A minibinder against a bacterial baseplate protein

The starting design is a 64-residue minibinder that rests two helices against a bacterial Baseplate protein J-like domain-containing protein. All structures and binding changes here are computed predictions, not measurements.

Target: MTERTYPADPAAAALRLFLGWFGAHYARSVSVPSAASDGAVLHAAVTVGRQWEVAVGVLNTVAPDATLAFEAARAAIEQRLDTEGRSIVLWVPRGASLPSGEPGLSQLVLAVEQADQLEADGRLEVRRPVNLYLRRTATTGSVVSVLGGLAAHWAQFTNRVPGSFQLNARELYRLPASAEEREALAERIVLAAGQPDVDDSQVVRAEDVWTANELHEGGSYVIGSPVMESDEASAQLRRNLRALLKKVEPGLRAQVAPKALVVLGAATYAEEEKLTWALRGMDPTLFAGYDILAVVADGVVKVVLEPPRQTLPWDAPPG

Starting design: DFENIDRTSMEDRRRVYRFLDRTKRKSKFLLRKAESAGSGNEELRRILREIIRLTEEGFDIIDR

Here is the predicted structure of the unmutated complex.
């Protein structure tokens, strides 16, 4: 039995999620007789329906080595999930810290266990309790100034609160996908602002809502980066993509089989759309040798390019 | 009307694939839980292994 290595390779997780989509989309079993990765790119030979080949390249745009501490925390979480018999991909929002020990490690594992119990069909919402801190800054006005994460993209509070406030939401890295949940949280903040306690911070309980995917087997993966997204990321993303393409292309060009390119992105709200736009804004001749182009980010497999039906050998009518 | 027949057959194949995939995944998860619990569930483990085997036969049929 081959011993599992920690932390697991995020590119391998992206491959497995892409192949989950691939098998379901074409109704064909898939297997991976060989794969090689250097952490930034992965090459895989994939067998489809026990008789066809596809060559798959994975480009890892997620900063794989921000710090030794972050990588050690990823390894510890993956090892703990594997000990509990879990095979999942856990998506860590950009900038979020990971627990390095107890009790945080057990709390995160429990949150994953509870998410599995609440969600069906592969994608899970991992809900982590967090505290937001609301503090009045003036008795005049009607505004809340939000500090931290993606909370700044939140619904506006103007004309809804009796005064001026600061909301410390630095522990909130991913908003709930549901608009109803986002509005319910906004309403709780408005209610808290209406209370008479104006001198001390009030605690508003919330949930940081992370994404996970369930796998059949083969252990668990934690994908994330401690580096927050920056406004200059688009140009750097395109340069990074060009470098990764240059790195992966020779091994794929040597293959005669049809080719798929998979871009691994971060756990940032709408990351798959950002990557799609970056890819579509690049010179299309860079992708001329690929039959399928997909993005895997934040638990979503999004196909950017695929051929017409019945073009690829495994997509023929049964018979 | 060949394309209409082909499209219907493919949707049926995808439905069967998704059923097999979900069944295999849930059965493997339950089997791991039963094995980690120890004694007293050997019949359950046997049944779960048989369900997994049947899903693999289903995949063999789909791949034809």
């Amino acid at each position: 039995m081959t011993e599992r290595t920690y932390p697991a390779d995020p590119a391998a997780a992206a491959l497995r999620l892409f192949l989950g989509w691939f098998g379901a989309h074409y109704a064909r079993s898939v297997s991976v007789p060989s794969a090689a990765s250097d952490g930034a790119v992965l090459h895989a030979a994939v067998t489809v329906g026990r008789q066809w080949e596809v060559a798959v390249g994975v480009l890892n745009t997620v900063a794989p080595d921000a710090t030794l501490a972050f990588e050690a925390a990823r390894a510890a979480i993956e090892q703990r999930l594997d000990t509990e018999g879990r095979s999942i991909v856990l998506w860590v929002p950009r900038g979020a810290s990971l627990p390095s020990g107890e009790p945080g490690l057990s709390q995160l594992v429990l949150a994953v266990e509870q998410a599995d119990q609440l969600e069906a069909d592969g994608r899970l919402e991992v809900r982590r309790p967090v505290n937001l801190y609301l503090r009045r800054t003036a008795t005049t006005g009607s505004v809340v100034s939000v500090l931290g994460g993606l909370a700044a993209h939140w619904a506006q509070f103007t004309n809804r609160v009796p005064g001026s406030f600061q909301l410390n939401a630095r522990e909130l890295y991913r908003l709930p996908a549901s608009a109803e949940e986002r509005e319910a949280l906004a309403e709780r903040i408005v209610l808290a602002a209406g209370q008479p306690d104006v001198d001390d911070s009030q605690v508003v309980r919330a949930e940081d809502v992370w994404t996970a995917n369930e796998l059949h087997e083969g252990g668990s993966y934690v994908i994330g980066s401690p580096v927050m997204e920056s406004d200059e990321a688009s140009a750097q993303l395109r340069r990074n993509l060009r470098a990764l393409l240059k790195k992966v292309e020779p091994g794929l060009r040597a293959q005669v089989a049809p080719k798929a390119l998979v871009v691994l992105g971060a756990a940032t709200y709408a990351e798959e759309e950002k990557l799609t736009w970056a890819l579509r804004g690049m010179d299309p001749t860079l992708f001329a040798g690929y039959d399928i182009l997909a993005v895997v980010a934040d638990g979503v497999v999004k196909v950017v390019l695929e051929p017409p039906r019945q073009t690829l050998p495994w997509d023929a009518p049964p018979g | 009307d060949f394309e209409n027949i082909d499209r219907t057959s493919m949707e049926d194949r995808r439905r069967v694939y998704r059923f097999l995939d979900r069944t295999k995944r849930k059965s493997k998860f339950l089997l791991r839980k039963a094995e980690s619990a120890g004694s007293g569930n050997e019949e359950l483990r046997r049944i779960l292994r048989e369900i997994i085997r049947l899903t693999e036969e289903g995949f063999d049929i789909i791949d034809r």

On the binder's first helix, Tyr17 lies across target Gly23, Ala24, Ala27 and Arg28, while Asp21, Arg25 and Lys28 meet the target loop carrying His216 and Glu217. From the second helix, Asp60 and Asp63 form salt bridges with target Arg50. Mutations always refer to the binder, and each candidate is built on and compared with the best so far, the working design.

The first candidate is S36R, at a first-helix serine with no lasting target contact. Under this mutation, predicted affinity holds steady, so the serine stays. The arginine hydrogen-bonds to the backbone of target Thr83, perhaps gaining too little to pay for ordering a long side chain.

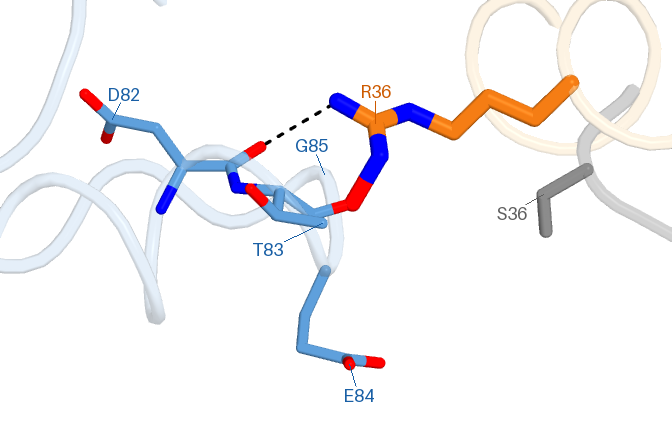
S36R beside target Thr83 and Glu84, with the old side chain gray, the new one orange and target residues blue. Dashes in these pictures mark polar contacts in a single prediction; the discussion ignores those that don't recur across predictions.

R13E+R32Q changes the first helix, where Arg13 rests against target Ala27 and Pro318, near Arg28, and Arg32 hydrogen-bonds to the target backbone at Gly85 and His216. When the pair is modeled, the complex is greatly destabilized, and both are dropped. No reliable placement emerges, so contacts cannot tell us which is responsible.

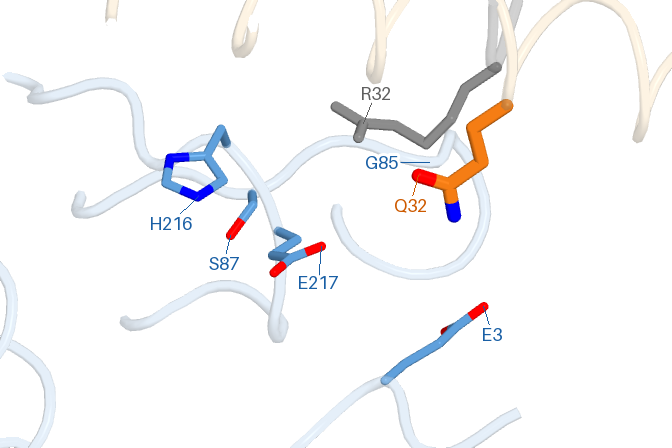
R32Q near target Gly85, His216 and Glu217.

In M10A+D63P, the original methionine only grazes the target around Tyr26 and Arg309, whereas the aspartate hydrogen-bonds to target Arg28 and Ser29, touches Gly49 and pairs with Arg50. On this prediction, binding would be much weaker. The pose is uncertain, but proline removes the charge and could distort the helix end; the alanine may contribute too.

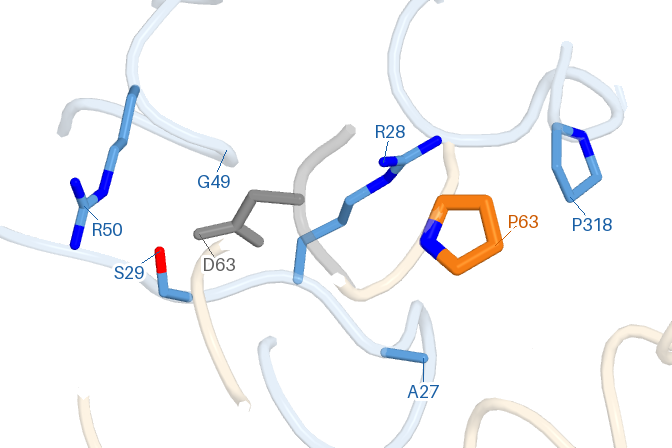
D63P, laid onto the earlier design's pose, near target Arg28, Ser29 and Arg50.

R14Q+R32K replaces binder Arg14, which hydrogen-bonds to the backbone of target His25 close to Arg309, and binder Arg32, with its bonds to target Gly85 and His216. This pair is predicted to bind more tightly and becomes the working design. Gln14 keeps the bond and packs against target His25, Lys32 holds target Gly85, and binder Arg13 trades target Pro318 for a salt bridge with Asp315. Less repulsion from target Arg309 is a plausible reason, though neither mutation is tested alone.

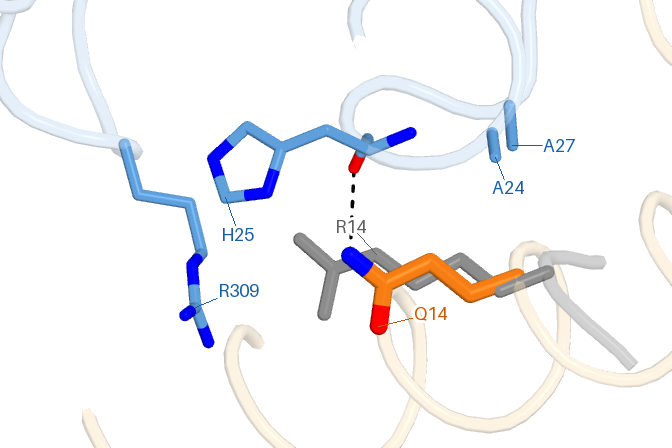
R14Q beside target His25 and Arg309.

R13L+R64F replaces Arg13, now touching target Ala27 and Asp315, and the terminal Arg64, which brushes target Arg28. Evaluated together, they hurt predicted binding and are set aside. Leu13 meets target Ala27 and Pro318, while Phe64 lies against target Arg28 and Trp52 and bonds backbone to backbone with Arg50. These gains may not repay the lost salt bridges of binder Arg13 and Asp60, or binder Asp63's lost bond to target Arg28.

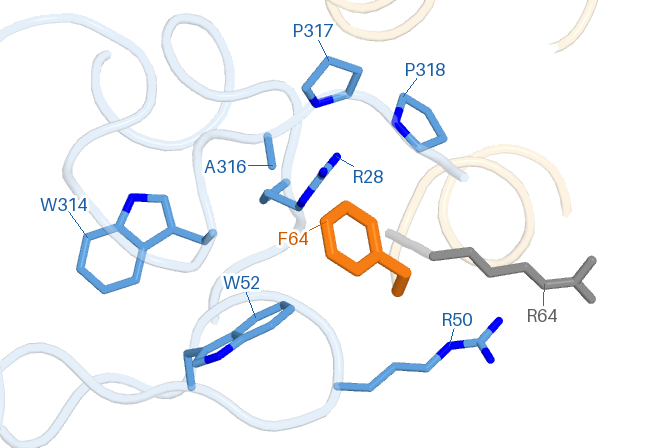
R64F among target Arg28, Arg50 and Trp52.

S36R comes up again in the current background, where the serine still has no regular partner. Under this mutation, computed affinity is essentially level, and it is not kept. Arg36 packs and hydrogen-bonds along target Thr83 and Glu84, but contacts at this edge appear to be worth little.

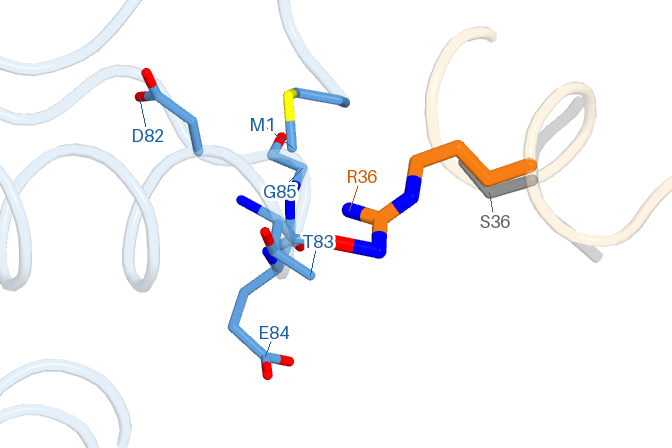
S36R near target Thr83 and Glu84, with the old binder laid onto the new pose.

R25Q alters a first-helix arginine that packs against and hydrogen-bonds to target His216. When it is modeled, the complex is about as stable as before, and Arg25 stays. Glutamine makes the same kinds of contact, suggesting that the positive charge is dispensable.

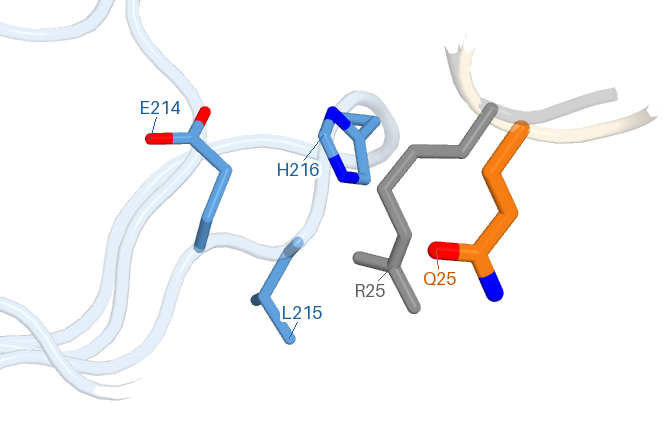
R25Q beside target Glu214, Leu215 and His216.

R18E+D63H changes binder Arg18, which skims target Ala24, and binder Asp63, the partner of target Arg28, Ser29 and Arg50. On this prediction, binding would be far weaker, and there is no dependable pose to inspect. Both candidates that remove Asp63 fare badly, which points to its carboxylate, although each carries another mutation.

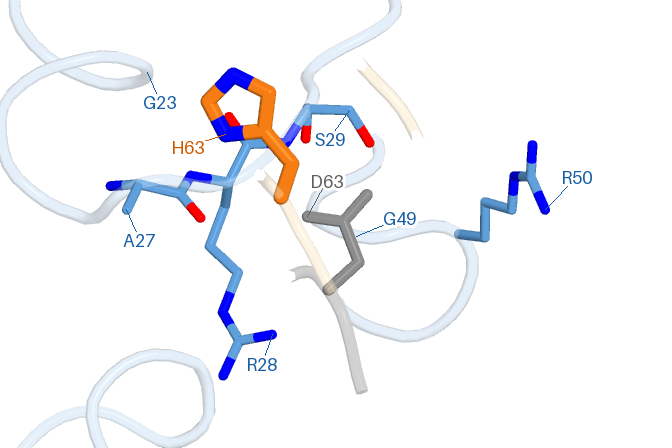
D63H near target Arg28, Ser29 and Arg50.

I62M sits near the end of the second helix, where the isoleucine's backbone hydrogen-bonds to target Arg28. In the model it is probably indistinguishable from the working design, which stands. The backbone bond survives, binder Phe59 gains contact with target Ser29, and binder Arg13 loses its salt bridge. A flexible hydrophobic side chain seems to be tolerated.

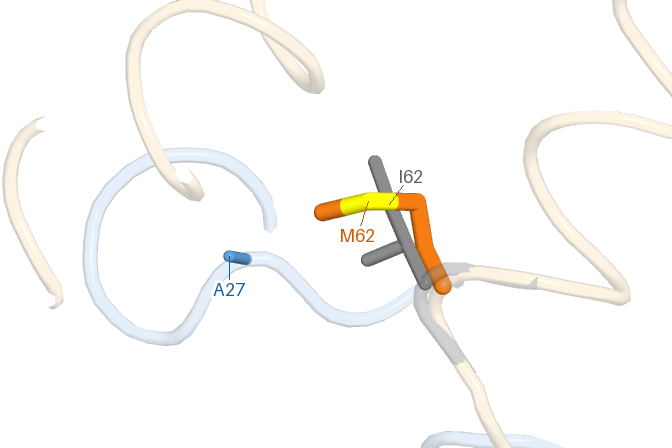
I62M beside target Ala27.

I62E puts a charge at the same backbone-bonded position. On evaluation, it hurts predicted binding. Glu62 loses the bond and only grazes target Ala27 and Arg28, while binder Arg13 and Lys32 lose their polar links to target Asp315 and Gly85. A carboxylate may be poorly suited to the space beside the target's Ala27 methyl group.

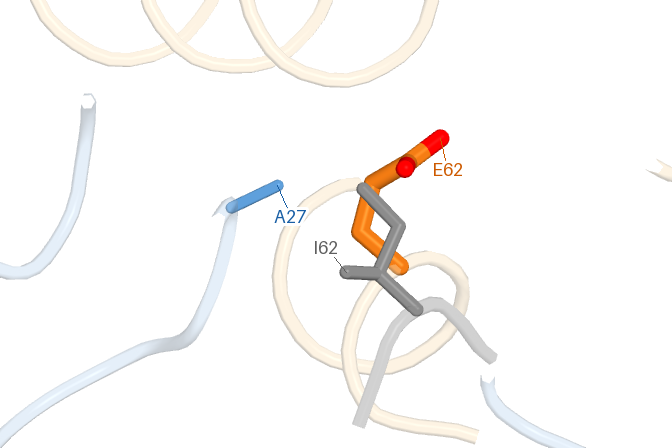
I62E beside target Ala27.

M10A+F29S shortens two first-helix residues: Met10, which in the working design packs against target Tyr26 and Arg309, and Phe29, in light contact with target Arg86. Under this pair, predicted affinity goes down. Both new side chains scarcely reach the target, so lost hydrophobic packing is a reasonable explanation, though I cannot apportion it.

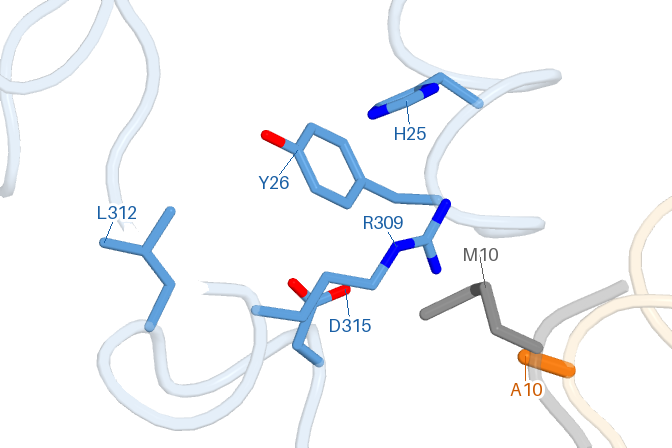
M10A near target Tyr26 and Arg309.

R7T+I62W changes Arg7, a binder loop residue with no persistent contact, and Ile62, with its backbone bond to target Arg28. When these are modeled, the complex is strongly destabilized. Thr7 stays clear of the target, Trp62 loses the bond, and several first-helix contacts rearrange. I suspect the indole is too bulky, but its effect is not isolated.

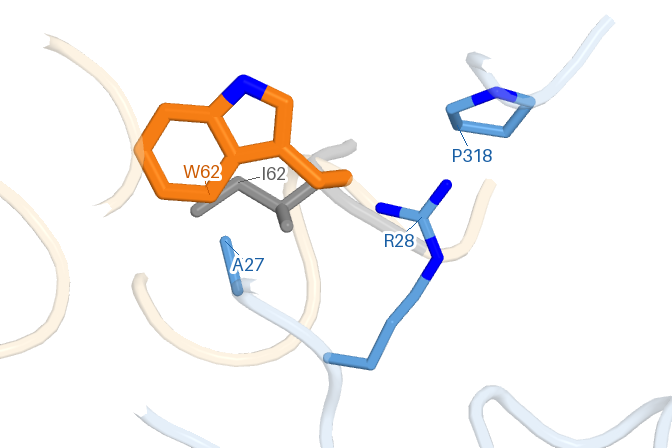
I62W near target Ala27, Arg28 and Pro318.

K32Q replaces the lysine that touches and hydrogen-bonds to target Gly85. On this prediction, binding would be about the same, so Lys32 stays. Gln32 makes no stable contact, implying that this bond matters little. That hints that R13E and R14Q mattered more in their respective pairs, though the backgrounds differ.

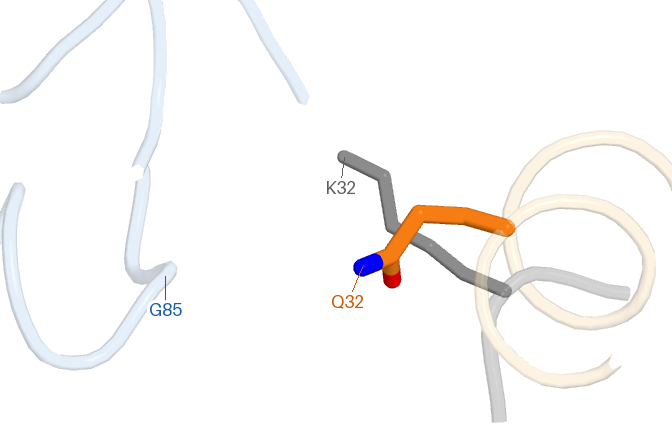
K32Q beside target Gly85.

R18L exchanges the first-helix arginine that just reaches target Ala24. Its predicted binding is hard to tell from the working design's, and it is not carried forward. Leucine makes the same glancing contact, which suggests a peripheral position.

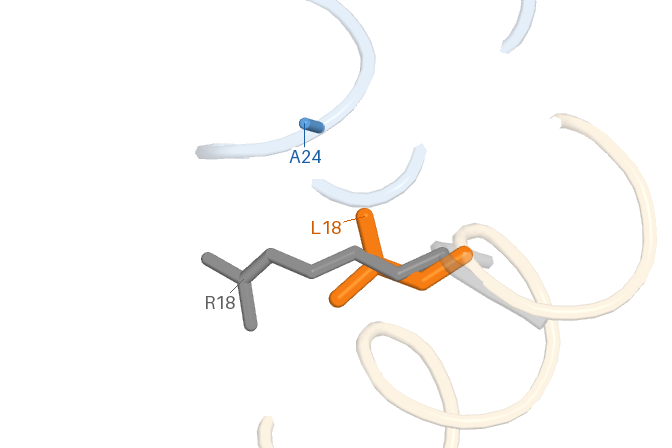
R18L beside target Ala24.

I62L swaps in an isomer of the isoleucine whose backbone binds target Arg28. Evaluated alone, it helps predicted binding and joins the working design. The backbone bond remains and binder Phe59 settles against target Ser29, although binder Arg13 loses target Ala27 and Asp315, and binder Lys32 its bond to target Gly85. Methionine brings the same Phe59 contact without benefit, so contacts do not explain the gain. Leucine's shape or helix preference may contribute.

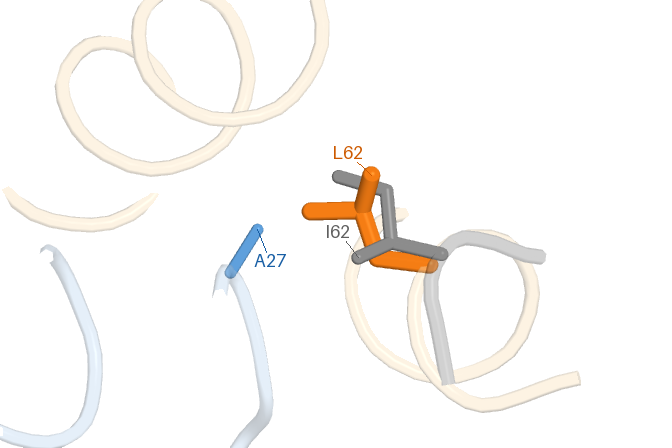
I62L beside target Ala27.

R7L replaces the loop arginine, which still has no settled contact. It is predicted to bind more tightly than the working design and is kept. Leu7 brushes target Pro318, binder Lys32 packs against target Gly85, and binder Phe59 leaves target Ser29. A small hydrophobic contact or reduced positive charge might help, but the structural evidence is thin.

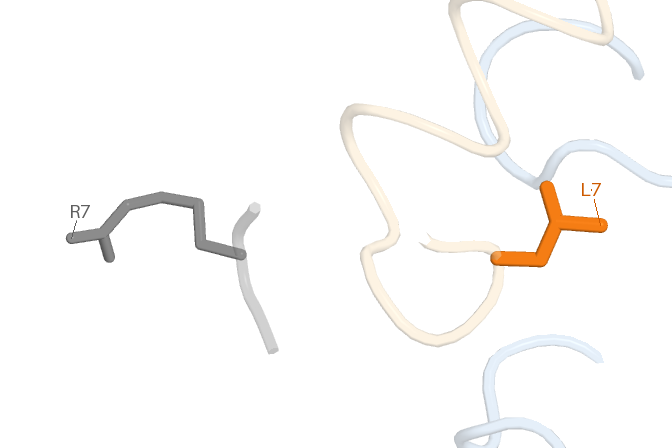
R7L, with the old binder laid onto the new pose and no target residue close enough to draw.

The best design overall carries R7L+R14Q+R32K+I62L and is predicted to bind far better than the start, with a confidently modeled interface: DFENIDLTSMEDRQRVYRFLDRTKRKSKFLLKKAESAGSGNEELRRILREIIRLTEEGFDILDR

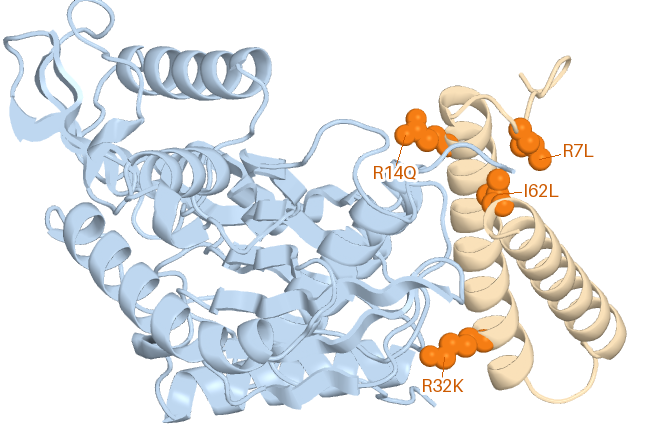
The whole final complex, with the target pale blue, the binder pale orange and side chains that differ from the start as orange spheres.

The predictions favor a second helix that offers the acidic Asp60 and Asp63 to target Arg50, with Asp63 also bonding to target Arg28 and Ser29. At binder position 62 they prefer leucine, tolerate isoleucine and methionine, and disfavor glutamate and probably tryptophan. On the first helix, Tyr17 covers the target patch around Ala24 and Ala27, while Asp21 and Lys28 engage target His216 and Glu217, though none of these three binder residues is varied.

Elsewhere on the binder, the predictions favor leucine at 7 and, apparently, a neutral hydrogen-bonding residue at 14, near target Arg309. Binder positions 18, 25, 32 and 36 are indifferent to the single mutations tried. On the evidence of paired mutations, the changes to avoid are replacing Asp63 or Arg13 and trimming Met10 and Phe29 together.